The site on this target, a SLAP domain-containing protein from Bacillaceae, poses a problem of mixed chemistry. Its beta strands and neighboring helices and loops present aromatic and aliphatic side chains alongside charged and polar groups. Covering a greasy patch releases water and generally pays, but burying a polar group costs energy unless it finds a new partner.

Target sequence: MNHKLMFEPSWQKAISPIDRKSITDIFENSTPVQNRVIYTQIRAAMNHRGALLAMVLVQNGTEEAFSIQDLTLQYEERGRGVVAQNSFNLPEIITEANTSMPWTFVFPKSSINQRPLLKDWTVTDSKKSNPFQFDR

The starting design is a 79-residue minibinder: NEEEESPFGSFGMQLFVGQQVFVQIMSDFIKEFEKENGRFPTFEEAEKAAEKFLDDFVLPEQKELRKELMKFFKKLWNQ

All structures here are computed, as is every verdict on whether a mutation strengthens, weakens or preserves binding, so nothing has been measured. Each candidate is built on the best design so far, and mutations always refer to the binder.

## Candidate 1: Q20->R

Relative to the starting design, Q20->R makes a far poorer predicted binder. Q20, in the binder's first helix, lies against target W103 and T104 and hydrogen bonds to T104 and to the backbone of P102 and T104. With arginine, the model cannot place the binder reliably. Glutamine's amide both donates and accepts hydrogen bonds, which a longer, charged, donor-only side chain probably cannot reproduce.

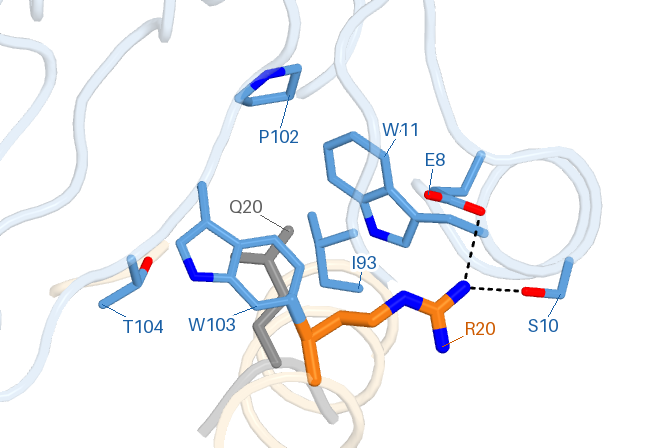
Q20->R near target W11, P102, W103 and T104, with the old side chain gray, the new one orange and target residues blue. Throughout, dashed lines are the polar contacts of just the one model drawn; some don't hold up in repeat predictions, and the text doesn't count them.

## Candidate 2: S10->T, L15->F, V23->A

These substitutions together reduce predicted affinity. Threonine keeps the hydrogen bond from binder loop position 10 to target D19 and also touches S16. In the first helix, F15 loses leucine's contact with target A14, and A23 gives up valine's faint contacts. Binder G12 and M13 pick up target W11, but binder F8 loses its backbone hydrogen bond to R43. The blame cannot be assigned to any one mutation.

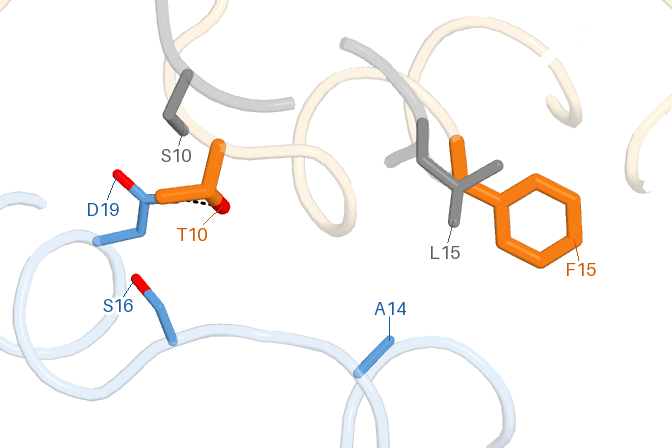
S10->T and L15->F, with target A14, S16 and D19.

## Candidate 3: V17->S

In the model, V17->S seems to hurt binding badly. V17 sits in the first helix and rests on target T104, and with serine no dependable complex emerges. A small hydroxyl side chain likely leaves this spot poorly filled.

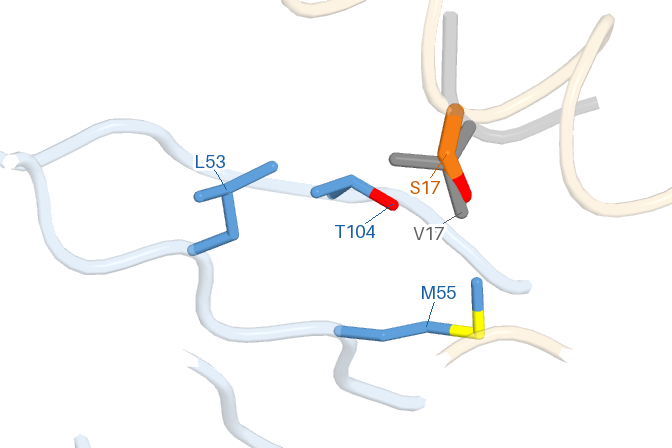
V17->S beside target L53, M55 and T104.

## Candidate 4: V17->L

Introducing V17->L sharply decreases predicted affinity. Leucine is hydrophobic like the valine that meets target T104, yet the binder's placement again becomes uncertain. Since smaller and larger replacements both fare badly, the position appears to need valine's compact, branched shape.

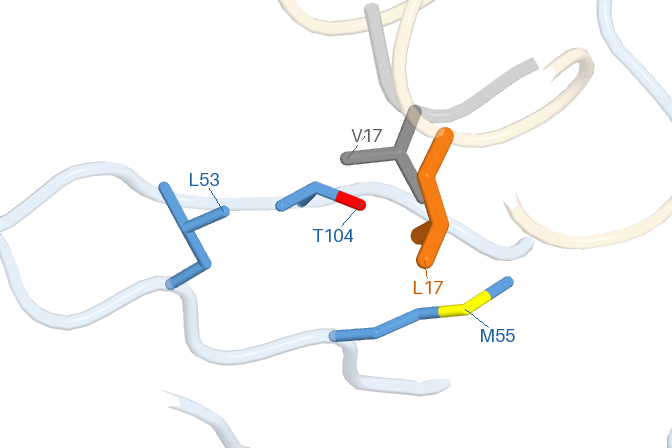
V17->L with target L53, M55 and T104.

## Candidate 5: Q20->Y

For Q20->Y, the computed call is strongly unfavorable, and the model finds no convincing arrangement of the chains. Tyrosine can hydrogen bond, but its hydroxyl sits at the end of a bulky ring, presumably ill placed to replace glutamine's bonds to target P102 and T104.

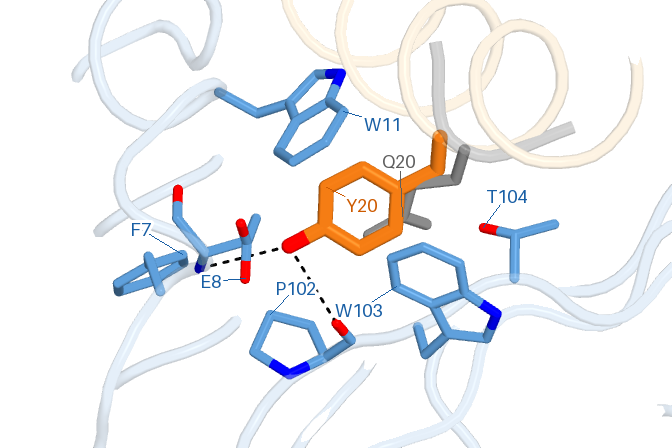
Q20->Y among target F7, W11, P102, W103 and T104.

## Candidate 6: Q24->I

According to the structural model, Q24->I greatly decreases binding. Q24, a helical turn beyond Q20, touches target L90 and hydrogen bonds to the T104 backbone. Isoleucine's side chain cannot make that bond, which may be why the variant has no well-defined docking position.

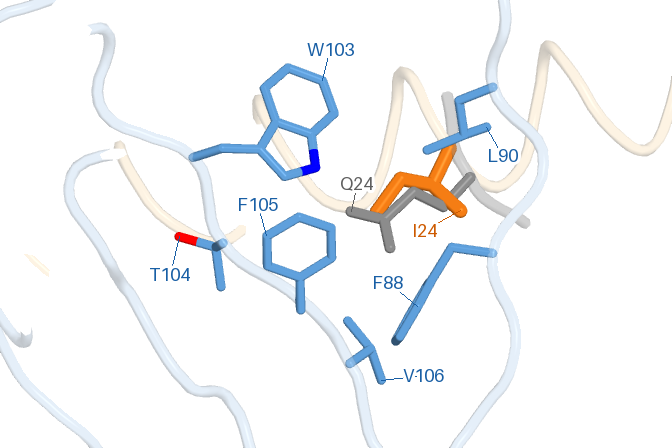
Q24->I near target F88, L90, T104 and V106.

## Candidate 7: D56->Q

Compared with the best design so far, D56->Q gives a roughly equivalent predicted binder. D56, in the second helix, forms a salt bridge with target R49. Glutamine loses it but still lies against R49 and keeps the backbone hydrogen bond to target H48. The charge pair seems dispensable, perhaps because water competes well for both partners. The starting design stays.

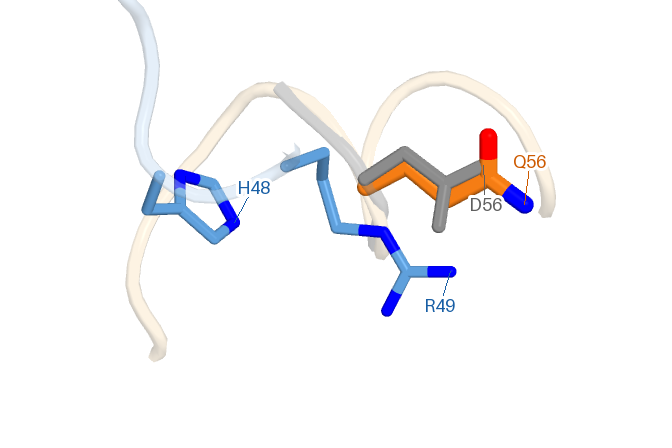
D56->Q next to target H48 and R49.

## Candidate 8: V21->A

The V21->A substitution enhances predicted affinity. Valine in the first helix presses on target V106, whereas alanine only grazes V106 and L53. Binder F57 now reaches target L53, while binder L15 leaves A14. A plausible reading is that removing bulk lets the surrounding residues seat better. This becomes the best design so far.

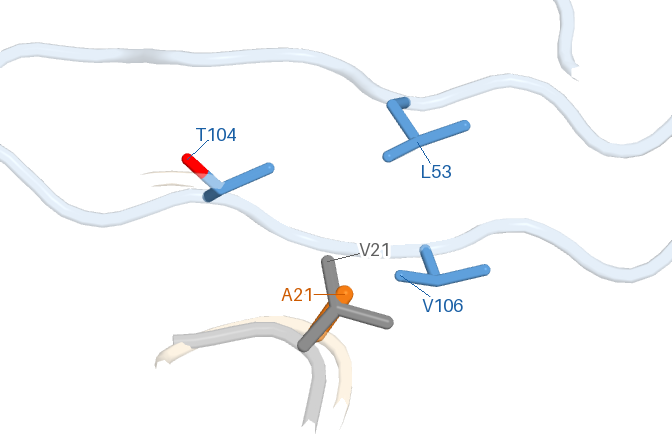
V21->A with target L53, T104 and V106.

## Candidate 9: F16->N

F16->N seems to hurt modelled binding. From the first helix, the phenylalanine ring spans target W11, M55 and P102, while asparagine reaches only W11. Binder K31 also loses a hydrogen bond to the target N89 backbone. A short polar amide is likely a poor cover for this nonpolar patch.

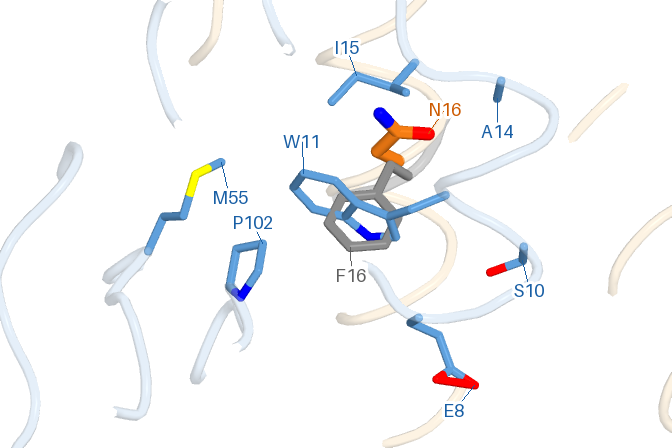
F16->N with target residues including W11, M55 and P102.

## Candidate 10: Q24->I

Introducing Q24->I into the design carrying A21 causes a steep drop in predicted affinity. In this background Q24 nestles against target F88, L90 and V106, and its backbone partner is V106 rather than T104. Those hydrophobic neighbors might seem to suit isoleucine, but again no trustworthy complex results. The amide's reach and its bond to the strand probably matter more than added greasiness.

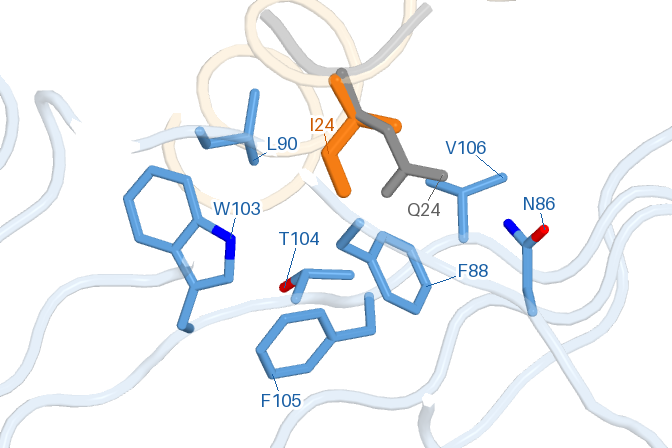
Q24->I amid target F88, L90, F105 and V106.

## Candidate 11: V23->I, K31->Q, F40->E

The computed call on this trio is favorable. In the first helix, V23 only skims target L90, whereas the longer isoleucine rests against W103. Q31 keeps lysine's hydrogen bond to the target N89 backbone and adds a bond and close contact with N89 itself. Binder loop position 40 makes no consistent target contact before or after. Both new interactions could help, though neither is tested alone. All three mutations are carried forward.

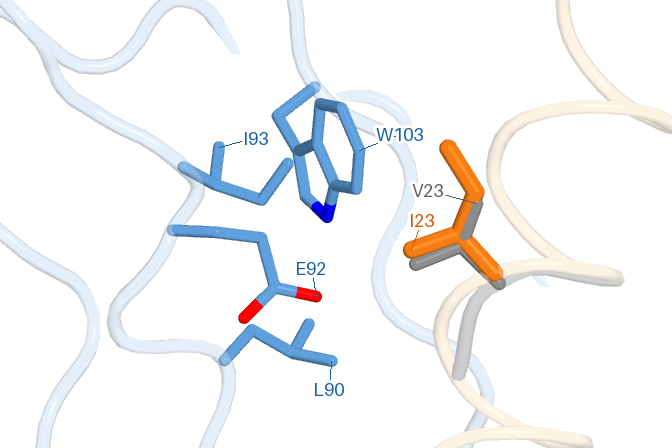
V23->I near target L90, E92, I93 and W103.

## Candidate 12: I23->K

According to the model, I23->K leaves binding essentially unaffected. Lysine trades the contact with target W103 for a salt bridge to target E8. The two may be worth about the same, or neither may contribute much. The best design so far keeps isoleucine.

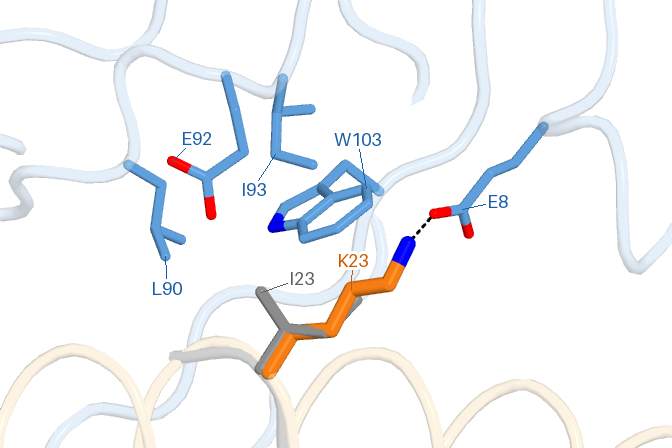
I23->K with target E8, L90, I93 and W103.

## Candidate 13: S10->Q, D56->F, F57->A

Relative to the best design so far, this combination makes a much poorer predicted binder. Q10 loses serine's hydrogen bond to target D19 and merely brushes I18. F56 stays against target R49 without the salt bridge. In the same helix, A57 loses the ring's contact with target L53, and it gains a backbone bond to H48 as binder D55 loses one. Since D56->Q sheds the salt bridge harmlessly, the losses at D19 and L53 are likelier suspects, though the bulk of F56 could also contribute.

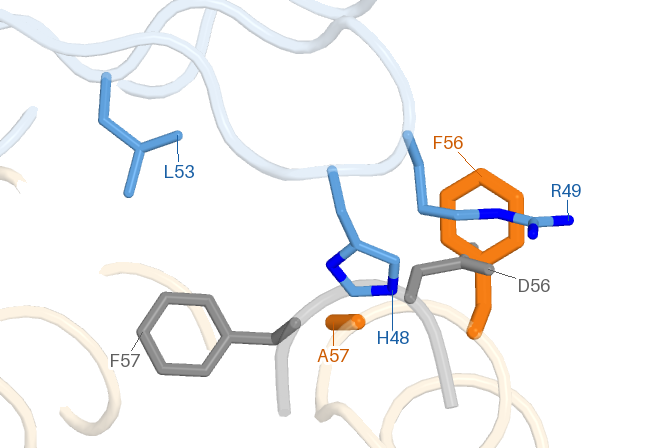
D56->F and F57->A beside target H48, R49 and L53.

## Candidate 14: G12->D

The G12->D substitution is about neutral for predicted affinity. Near the start of the first helix, glycine and aspartate alike make only glancing contact with target A14, so the new charge probably stays in water. Binder F8 gains contact with target M55 as binder M13 loses it. The mutation is not kept.

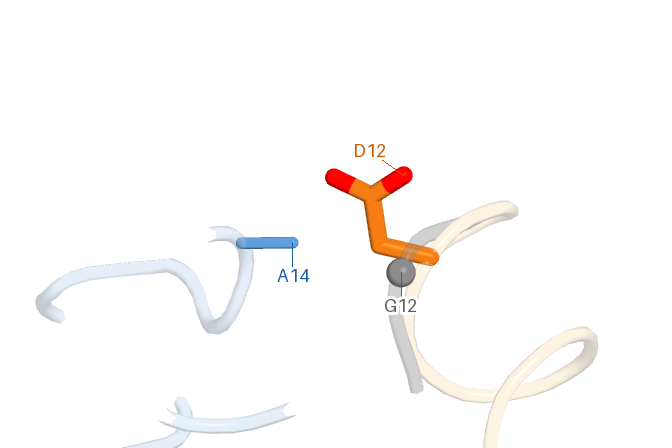
G12->D next to target A14.

## Candidate 15: S10->R, S27->H, V58->N

Together these seem to hurt computed binding severely. R10 holds target D19 through a backbone hydrogen bond, with no salt bridge despite the opposite charges. H27, in the first helix, leans on target L90 but loses serine's bond to the N89 backbone, and binder Q31 loses its bonds to N89 too. Binder loop position 58 stays marginal to target H48, while L59 loses its contact there. Disrupted bonding around N89 is one plausible cause, but the mutations are not separated.

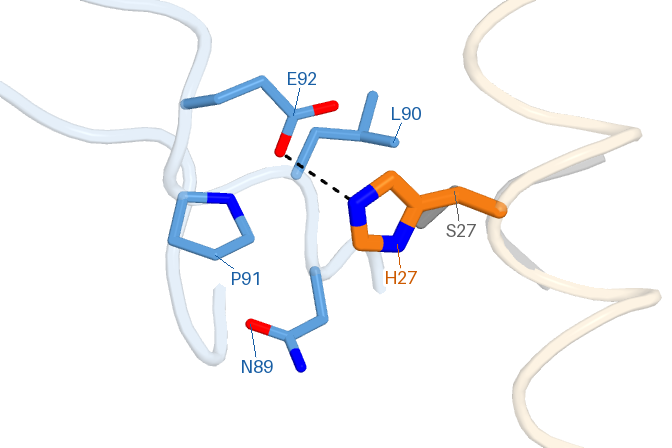
S27->H with target N89, L90, P91 and E92.

## Candidate 16: A21->I, Q24->I, D56->E

Introducing this set greatly decreases predicted affinity, and the binder's position is too uncertain to read contacts from. I21 restores bulk near target V106, I24 removes the amide that bonds to its backbone, and E56 lengthens the acid facing target R49. Q24->I is damaging enough alone to account for the result, so we learn little about the other two.

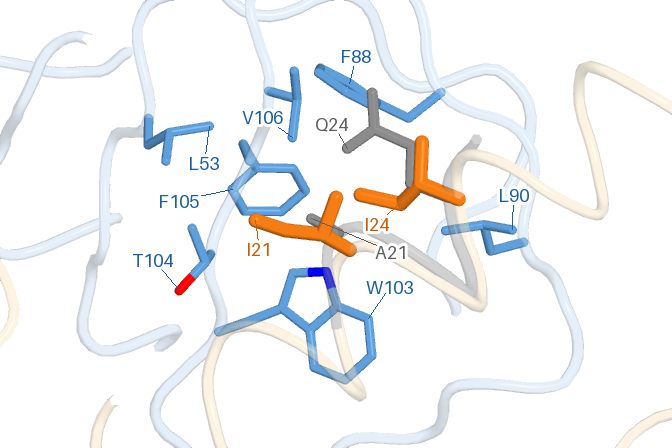
Q24->I and A21->I near target L53, F88, L90 and V106.

## Candidate 17: Q20->L

For Q20->L, the computed verdict is strongly unfavorable, with no credible bound arrangement. Leucine is close to glutamine in size but offers no side-chain hydrogen bonds to target P102 or T104. Taken with arginine and tyrosine, this suggests the site needs the right polar groups at the right distance.

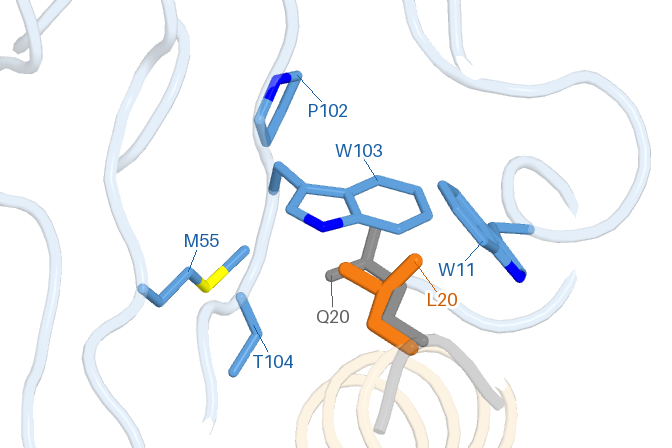
Q20->L among target W11, M55, P102, W103 and T104.

## Candidate 18: G18->L

According to the structural model, G18->L increases binding. Glycine makes no lasting target contact, and leucine only just reaches target L53. However, binder F57 now meets target N47 and V106 as well as L53. The benefit may be indirect, with leucine steadying the first helix, as it often does in place of glycine, or supporting F57. This becomes the best design so far.

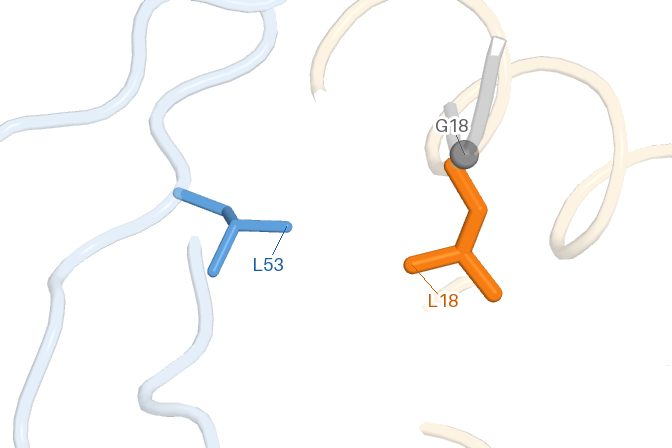
G18->L beside target L53.

## Candidate 19: Q20->M, I23->V, F57->L

Against the best design so far, these mutations yield a far poorer predicted binder. M20 fits against target P102, W103 and T104 but makes none of glutamine's hydrogen bonds. V23 touches target W11 and W103, while L57 abandons N47, L53 and V106 and scarcely reaches H48. Extra hydrophobic contacts from binder F16 and V17 do not compensate. The result fits the other replacements of Q20, although losing F57 may share the blame.

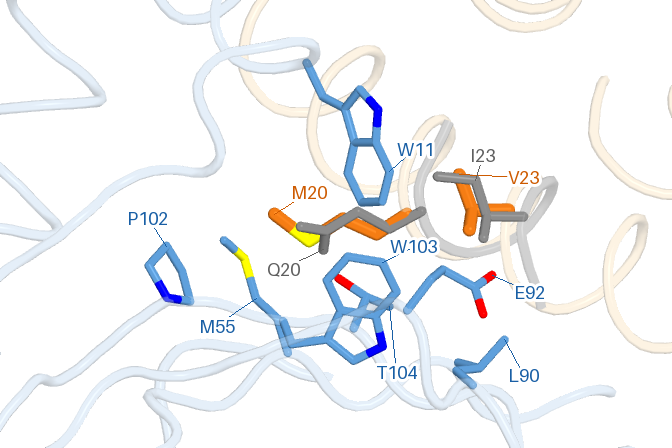
Q20->M and I23->V with target W11, P102, W103 and T104.

## What the target wants

The best design overall is candidate 18, which carries G18->L, V21->A, V23->I, K31->Q and F40->E. It has a confidently modelled interface and is predicted to bind far better than the starting design.

Final sequence: NEEEESPFGSFGMQLFVLQQAFIQIMSDFIQEFEKENGREPTFEEAEKAAEKFLDDFVLPEQKELRKELMKFFKKLWNQ

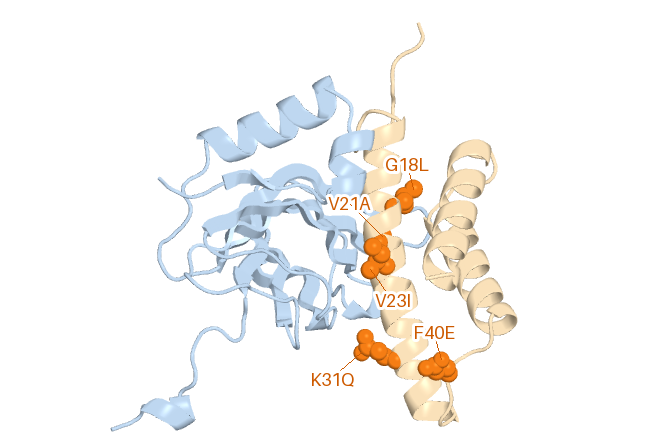
The final complex, with the target pale blue, the binder pale orange and side chains that differ from the start as orange spheres.

Above all, the predictions favor glutamines at binder positions 20 and 24, hydrogen bonding to the target strand from P102 to V106. Around them they favor closely fitted nonpolar side chains: valine at 17 against target T104, phenylalanine at 16 over W11, M55 and P102, a small alanine at 21, and leucine rather than glycine at 18.

The evidence is less direct for binder F57 on target N47, L53 and V106, binder S10 at D19, and binder S27 and Q31 at N89, since these change only in combinations. Binder P7, F8 and M13 also contact the target but go untested. Positions 12, 23 and 56 each tolerate a change in charge, and neither gaining nor losing a salt bridge shifts predicted binding appreciably.

The predictions argue against replacing either central glutamine with a hydrophobic residue, putting arginine or tyrosine at 20, shrinking or enlarging V17, or trading the ring of F16 for a small polar group.